The starting design is a nanobody modelled against a mostly helical face of a hemerythrin family protein from Acidobacteriota, which it meets with all three CDR loops and part of its framework. No binder here has been made or tested, and both the structures and the binding effects are computed.

Target sequence: MPMAPWSSQFETGLELIDAQHRMLFDLLNELDAAVAEGSSAQKVEEGLARVARQSIRHFQSEETHMKALAYPARVRHAEEHHHLILQVRSIQYLQAKGEPVTAEVTEFLTDWFDHHIREADMDYVAYAKVLPQMP

Starting binder: QVQLVESGGGSVQAGGSLRLSCAASGVTSSIRILGWFRQAPGKQREFVAAIIWRDGEPYYADSVKGRFTITRDNAKNTMYLQMDSLKPEDTAVYYCNAITLDSSLRVIQYWGQGTQVTVSS

Here is the predicted structure of the unmutated complex.
């Protein structure tokens, strides 16, 4: 069973965002499988790098959209994104110094995205969906 | 379904203060954002302030920053708008607004009936 199975509870109804969330979970599951199989450090490093790149692309898409909408909480939402990226960079740094990426790391990343999507992303999405109805 | 009831409007001289309340009832667990809008005669309804319900973070229109404070009482499902240093241009009907997201990811917007605020020079 994948650690982060895709679920309809992550669907926002925003096509680009949903596609990026699905890609991100696919990458997280690939990383988790590589860690669980005891794959080479190089394979795990490449998997983590793909998660990092997809995360940055996805956060950029959300932040651009929130700015275009003048979403009131856009700055605080972007701070959550920044904090995750710093943590991912720290994990990448430690791995480059020889620290193995463990299942605790993949669990942390999966839990972070689960929570972020269900809470902060849904607040932004609710705002985005109501804007055509506002005076 | 969510119902919103405003209270606390009235008349005040310029420089005075008022405190508005908005009590939410019904399926309040679905609320994501609570806020205040206002509409002066002959003008469009405009944003005043909002709170992101999960963490209580407040956000304000530039025209009210530093004068208005939005807060919440999570236990009572009530938000408040403390309006200080009121100006005649703050005269409007003030509306409570809720943005909700249900378990089927439907977004629904609810409005209160509005409360009149009148600021005399």
């Amino acid at each position: 069973m994948p650690m982060a199975p895709w679920s309809s509870q992550f669907e926002t109804g925003l096509e680009l965002i949903d596609a990026q969330h699905r890609m991100l979970f696919d990458l997280l599951n690939e990383l988790d499988a590589a860690v669980a199989e005891g794959s080479s450090a190089q394979k795990v490093e490449e998997g983590l790098a793909r998660v990092a790149r997809q995360s940055i692309r996805h956060f950029q898409s959300e932040e651009t959209h929130m700015k275009a909408l003048a979403y009131p909480a856009r700055v605080r939402h972007a701070e959550e994104h920044h904090h995750l990226i710093l943590q991912v960079r720290s994990i990448q740094y430690l791995q480059a110094k020889g620290e193995p990426v463990t299942a605790e790391v993949t669990e942390f990343l999966t839990d972070w995205f689960d929570h972020h999507i269900r809470e902060a992303d849904m607040d932004y999405v609710a705002y985005a969906k109501v804007l055509p109805q506002m005076p | 379904q969510v119902q919103l009831v405003e209270s606390g409007g009235g008349s005040v001289q310029a420089g005075g203060s008022l405190r508005l309340s908005c009590a939410a009832s019904g399926v309040t667990s679905s609320i994501r954002i609570l806020g205040w809008f206002r509409q002066a005669p002959g003008k469009q309804r405009e944003f005043v302030a909002a709170i992101i319900w999960r963490d209580g973070e407040p956000y304000y229109a530039d025209s009210v920053k530093g004068r208005f404070t939005i807060t919440r009482d999570n236990a009572k499902n009530t938000m408040y708008l403390q309006m200080d240093s009121l100006k005649p241009e703050d005269t409007a009907v003030y509306y409570c607004n809720a943005i909700t997201l249900d378990s089927s990811l439907r977004v629904i917007q609810y409005w209160g009936q509005g409360t009149q605020v009148t600021v005399s020079s």

Numbering runs sequentially along each chain, not by an antibody scheme. Binder R32 in CDR1 forms a salt bridge with target D123, while R54 and D55 in CDR2 pair with target E80/D123 and R76 respectively. CDR3 lies along the target helix bearing M122, A126 and V130, and the framework reaches target M134 and P135. Each trial mutates the template, meaning the best design so far.

## Trial 1: R32K/I52T

Besides pairing with target D123, binder R32 touches A126, and I52 in CDR2 rests on target A73. Is R32K/I52T predicted to at least match the template?

No, it falls short, and no reliable binding geometry emerges. Lysine offers fewer hydrogen bonds than arginine, and threonine less nonpolar surface than isoleucine; either could matter.

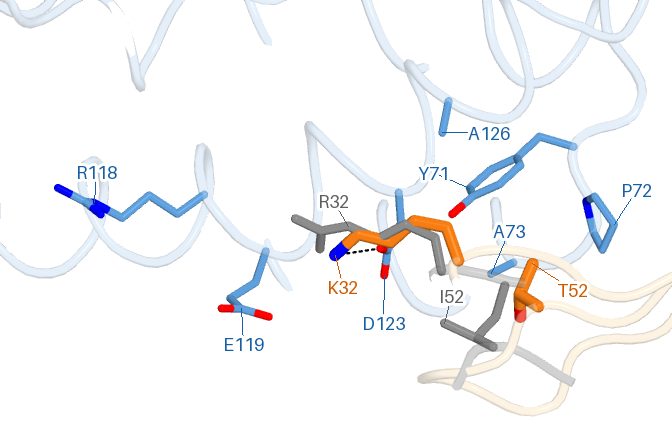
R32K/I52T near target A73 and D123, with old side chains gray, new ones orange and target residues blue. Only one of the repeated predictions is pictured each time, with dashes for its possible hydrogen bonds; a bond that most other predictions lack is treated as absent in the text.

## Trial 2: E57R

Binder E57 in CDR2 lies against target R76. Would the E57R variant outcompete the template?

Yes, by a wide predicted margin, and it becomes the template. R57 rests on target P72, binder I52 moves from A73 to Y71 and P72, and R32 gains M122, though binder R45 and Y59 lose contacts. Removing the glutamate may let the loop settle better, so the new positive charge need not be the cause.

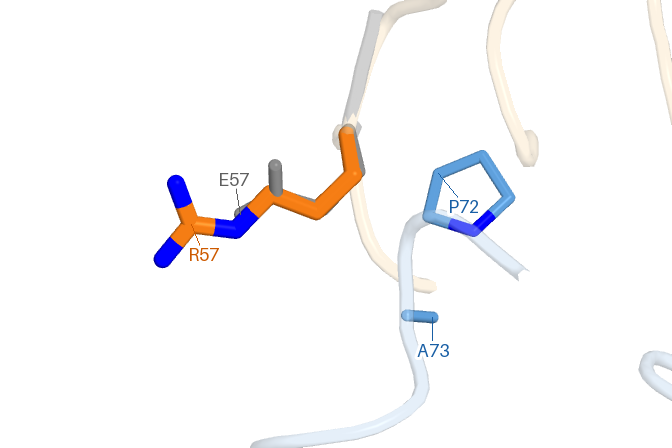
E57R beside target P72 and A73, with the old binder laid onto the new pose.

## Trial 3: D55N

Binder D55 touches target A73 and forms a salt bridge with R76. Which is predicted to bind more strongly, D55N or the template?

The template, by far; the variant has no dependable placement. Asparagine may fit poorly because it keeps aspartate's bulk beside R76 without the compensating charge.

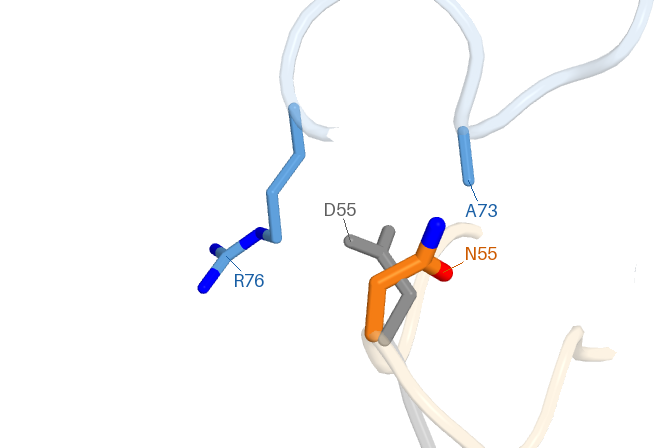
D55N laid onto the template's pose, near target A73 and R76.

## Trial 4: W53L/D55G

Binder W53 in CDR2 makes no steady target contact, while D55 meets target A73 and R76. Is binding tighter or looser after W53L/D55G?

Much looser, in the prediction, with no trustworthy pose. Both mutations could reshape CDR2, and this trial cannot separate them.

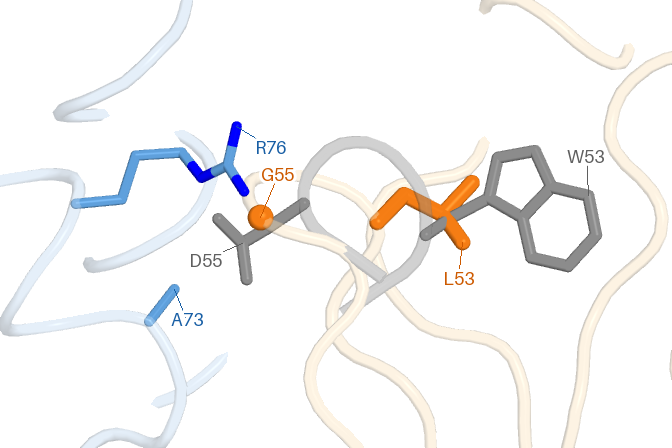
W53L/D55G laid onto the template's pose, near target A73 and R76.

## Trial 5: W53L

Binder W53 has no regular partner on the target. Does W53L alone weaken or strengthen the association?

It is predicted to weaken it. L53 makes no steady contact either, but the pose shifts. Binder R32 loses target M122 and A126, I52 loses P72, and R57 approaches the like-charged R76, despite new framework contacts with P72 and P135. The tryptophan may support the loops that do the binding.

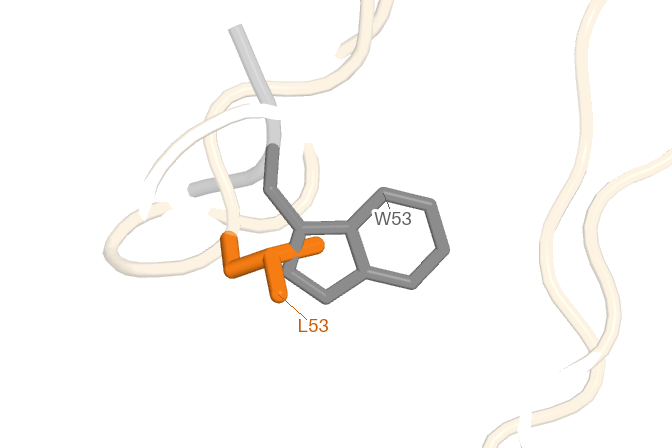
W53L, with no target residue close enough to be drawn.

## Trial 6: D55G/T100K

Binder D55 touches target A73 and pairs with R76, whereas T100 in CDR3 has no steady contact. Is it true that D55G/T100K would impair recognition?

Not true: predicted recognition improves, and both mutations join the template. G55 only grazes A73 and R76, K100 finds no lasting partner, and binder I52 and R57 stop resting on target P72. The contacts do not explain the gain, and neither mutation can claim it alone. Glycine may ease the loop's turn; the salt bridge is evidently dispensable here.

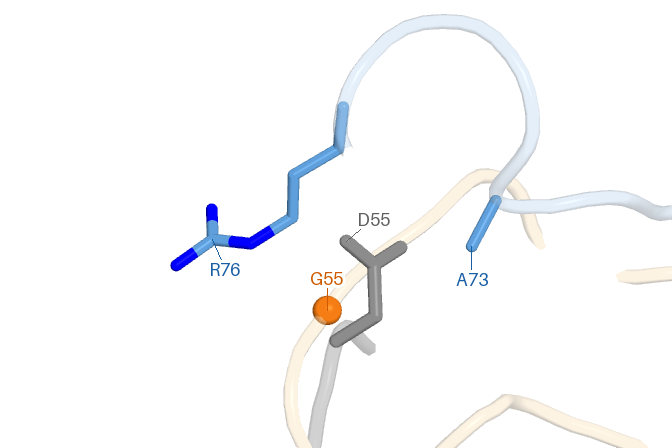
D55G beside target A73 and R76.

## Trial 7: W53L

In the new template, binder W53 still lacks a steady target contact. Is W53L now expected to be at least as good as the template?

No, it falls far short. L53 also stays clear of the target. Binder I52 regains target P72, but R32 loses its salt bridge with E119 and its packing against D123. This again suggests that W53 helps position R32.

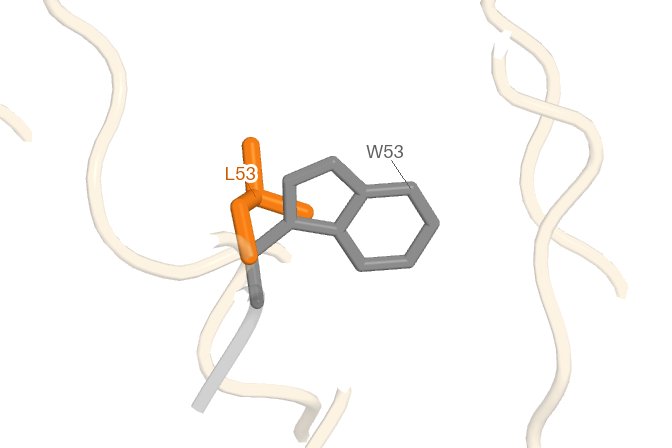
W53L, with no target residue within drawing distance.

## Trial 8: G55R/L101V

Binder G55 brushes target A73 and R76, and L101 in CDR3 rests on A126. Would G55R/L101V outcompete the template?

No, it is predicted to lose heavily, and its position is unresolved. Arginine may crowd and repel target R76, while the shorter valine may not reach A126.

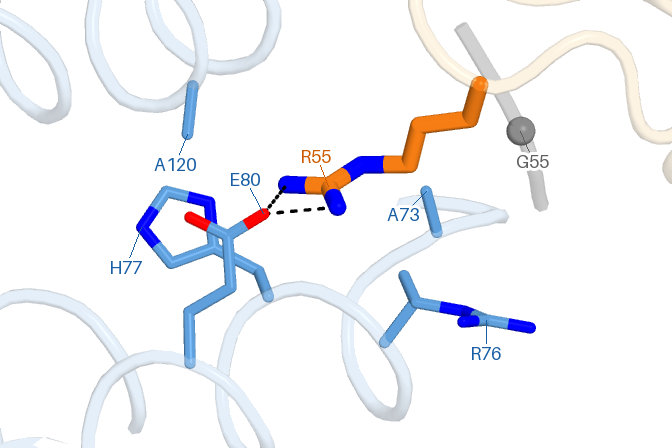
G55R near target A73, R76, H77, E80 and A120.

## Trial 9: R54T/L101R

Binder R54 forms salt bridges with target E80 and D123 and lies against E119; L101 touches A126. How does R54T/L101R rank against the template?

The template is predicted to bind far more strongly, and the variant finds no convincing fit. Threonine cannot bridge the acidic residues, and arginine brings charge to a nonpolar contact, so either may be responsible.

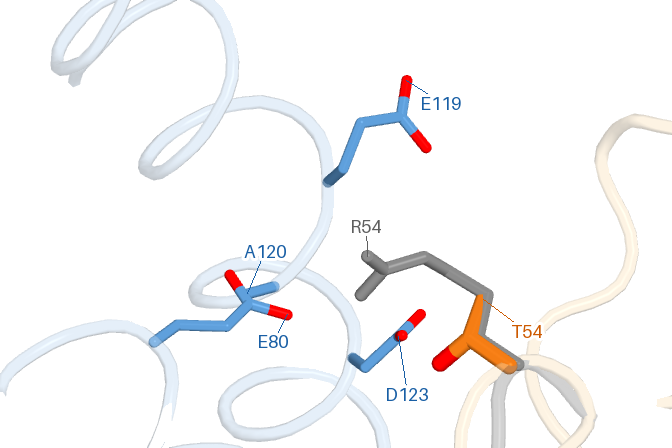
R54T laid onto the template's pose, near target E80, E119, A120 and D123.

## Trial 10: R32H/R54M

Binder R32 hydrogen-bonds to the backbone of target R118 and E119, pairs with E119 and D123, and touches M122 and A126. R54 pairs with target E80 and D123. Does R32H/R54M make binding tighter or looser?

Far looser, as modelled, with no reliable arrangement. Replacing both arginines with largely uncharged residues probably leaves the acidic patch without partners.

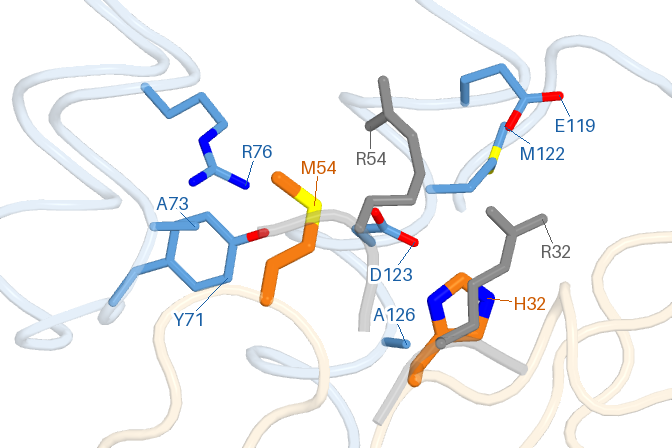
R32H/R54M near target R76, E119, M122, D123 and A126.

## Trial 11: R32D

Binder R32 engages target R118, E119, M122, D123 and A126. Does R32D weaken or strengthen the association?

It greatly weakens the predicted association, leaving the docking uncertain. This single mutation isolates position 32: aspartate is probably too short for those contacts and repelled by E119 and D123.

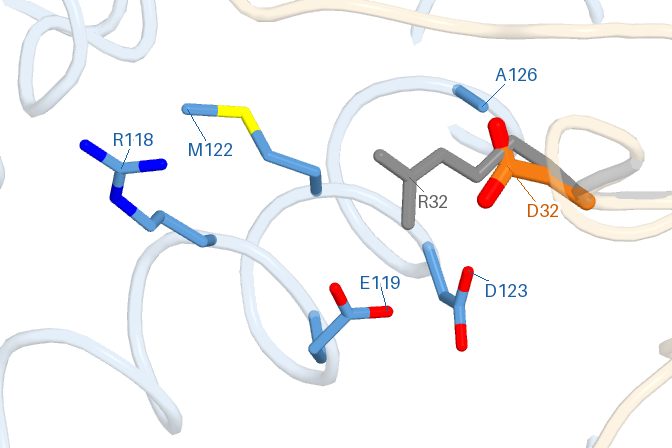
R32D laid onto the template's pose, near target R118, E119, M122 and D123.

## Trial 12: I52P/L105E

Binder I52 nestles against target Y71, D123 and Y127. L105 in CDR3 touches target T12 and M122, and its backbone hydrogen-bonds to K129. Is it true that I52P/L105E would impair recognition?

True, and severely so in the prediction, which yields no dependable complex. Proline may distort CDR2, and glutamate may be poorly suited to leucine's partly nonpolar surroundings.

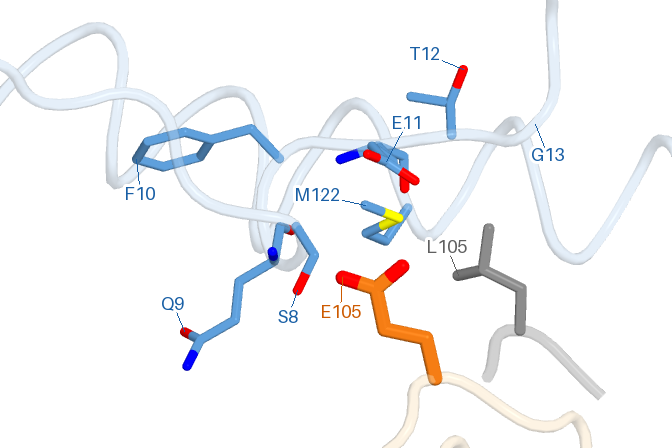
L105E laid onto the template's pose, near target E11, T12 and M122.

## Trial 13: R54K/I99R

Binder R54 bridges target E80 and D123, and I99 in CDR3 sits against V130. Is R54K/I99R predicted to equal or beat the template?

No, it falls far below, without a settled binding mode. Lysine keeps the charge but may not span both acids, while arginine is an awkward partner for V130. Their shares cannot be separated.

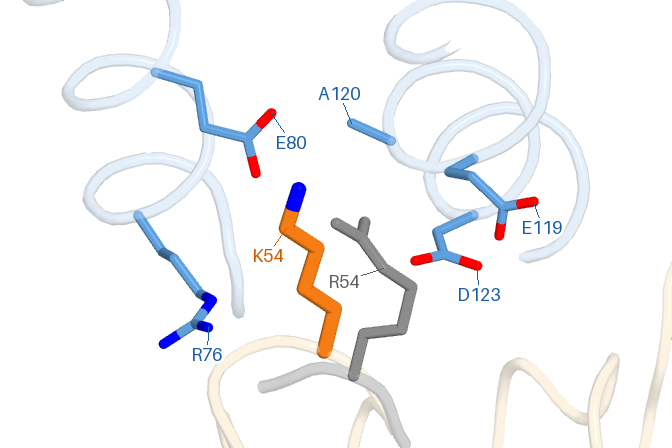
R54K laid onto the template's pose, near target E80, E119 and D123.

## Trial 14: R32Q/L105A

Binder R32 pairs with target E119 and D123, while L105 contacts T12, M122 and K129. Would R32Q/L105A outcompete the template?

No, it is expected to lose by a wide margin, and it cannot be placed with confidence. Glutamine cannot form the salt bridges and alanine gives up most of leucine's surface, so both may contribute.

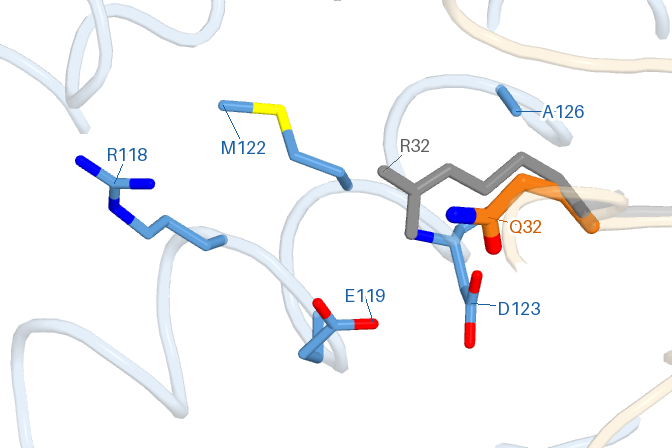
R32Q laid onto the template's pose, near target E119, M122 and D123.

## Trial 15: I99V

Binder I99 leans on target V130. Which is predicted to bind more strongly, I99V or the template?

Neither; they look equivalent, and the template keeps I99. V99 still touches V130, while binder F37 gains target M134 and L101 gains V125. The smaller branched side chain appears sufficient.

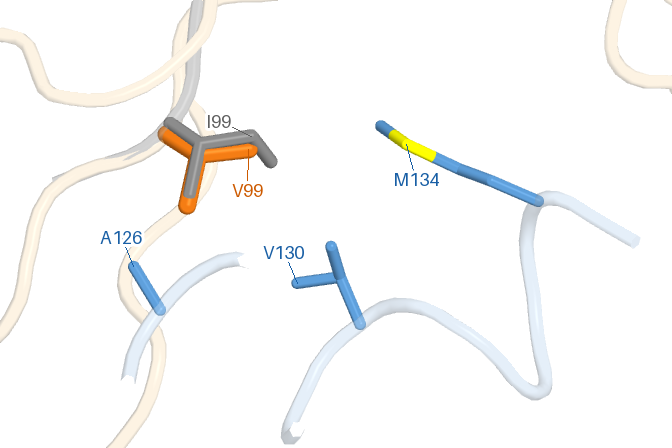
I99V near target A126, V130 and M134.

## Trial 16: L34M/R57S

Binder L34 in CDR1 has no steady target contact, and R57 shares a backbone hydrogen bond with target P72. Is binding tighter or looser after L34M/R57S?

It is predicted to be tighter, and both mutations are kept. S57 fits against target P72 and A73, while M34 makes no steady contact. Binder F37 gains target M134 and L101 gains V125, although R54 loses its salt bridge to D123 and Q109 its hydrogen bond to Q133. A small neutral residue may suit a spot near target R76, but M34 could also help from within the fold.

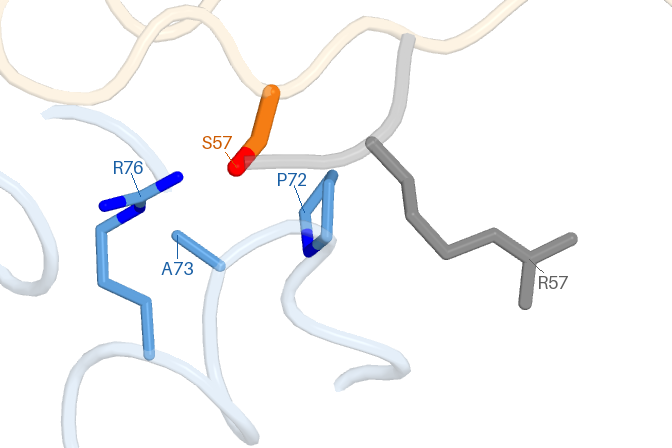
R57S beside target P72, A73 and R76.

## What does this target want from a binder?

The best design carries L34M/D55G/E57S/T100K relative to the start. It is predicted to bind far better, with a confidently modelled interface.

Final binder: QVQLVESGGGSVQAGGSLRLSCAASGVTSSIRIMGWFRQAPGKQREFVAAIIWRGGSPYYADSVKGRFTITRDNAKNTMYLQMDSLKPEDTAVYYCNAIKLDSSLRVIQYWGQGTQVTVSS

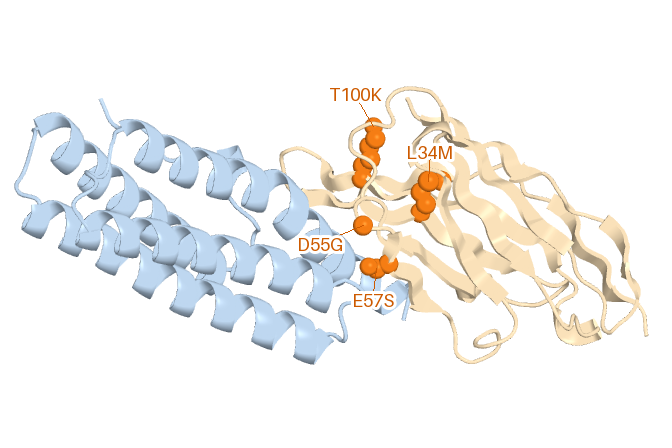
The final complex, with the target pale blue, the binder pale orange and side chains that differ from the start as orange spheres.

The predictions favor arginines at binder positions 32 and 54, facing the acidic patch of target E80, E119 and D123. Every variant replacing either fares worse, though only R32D is tried alone.

Around them, the models favor nonpolar contacts: binder I33, I52 and Y59 against target Y127, I52 and Y59 against P72, and F37 and F47 against M134. In CDR3, L101 covers target V125 and A126, V107 and either isoleucine or valine at 99 meet V130, and L105 rests on T12. Near target P72, A73 and R76, they favor small residues, G55 and S57, although each arrives with a second mutation.

The predictions argue against an acid at binder position 32, asparagine at 55, and leucine in place of W53, which seems to matter without steadily touching the target. More tentatively, because the evidence comes from paired mutations, they also disfavor arginine at 55, proline at 52 and charges at 99, 101 or 105.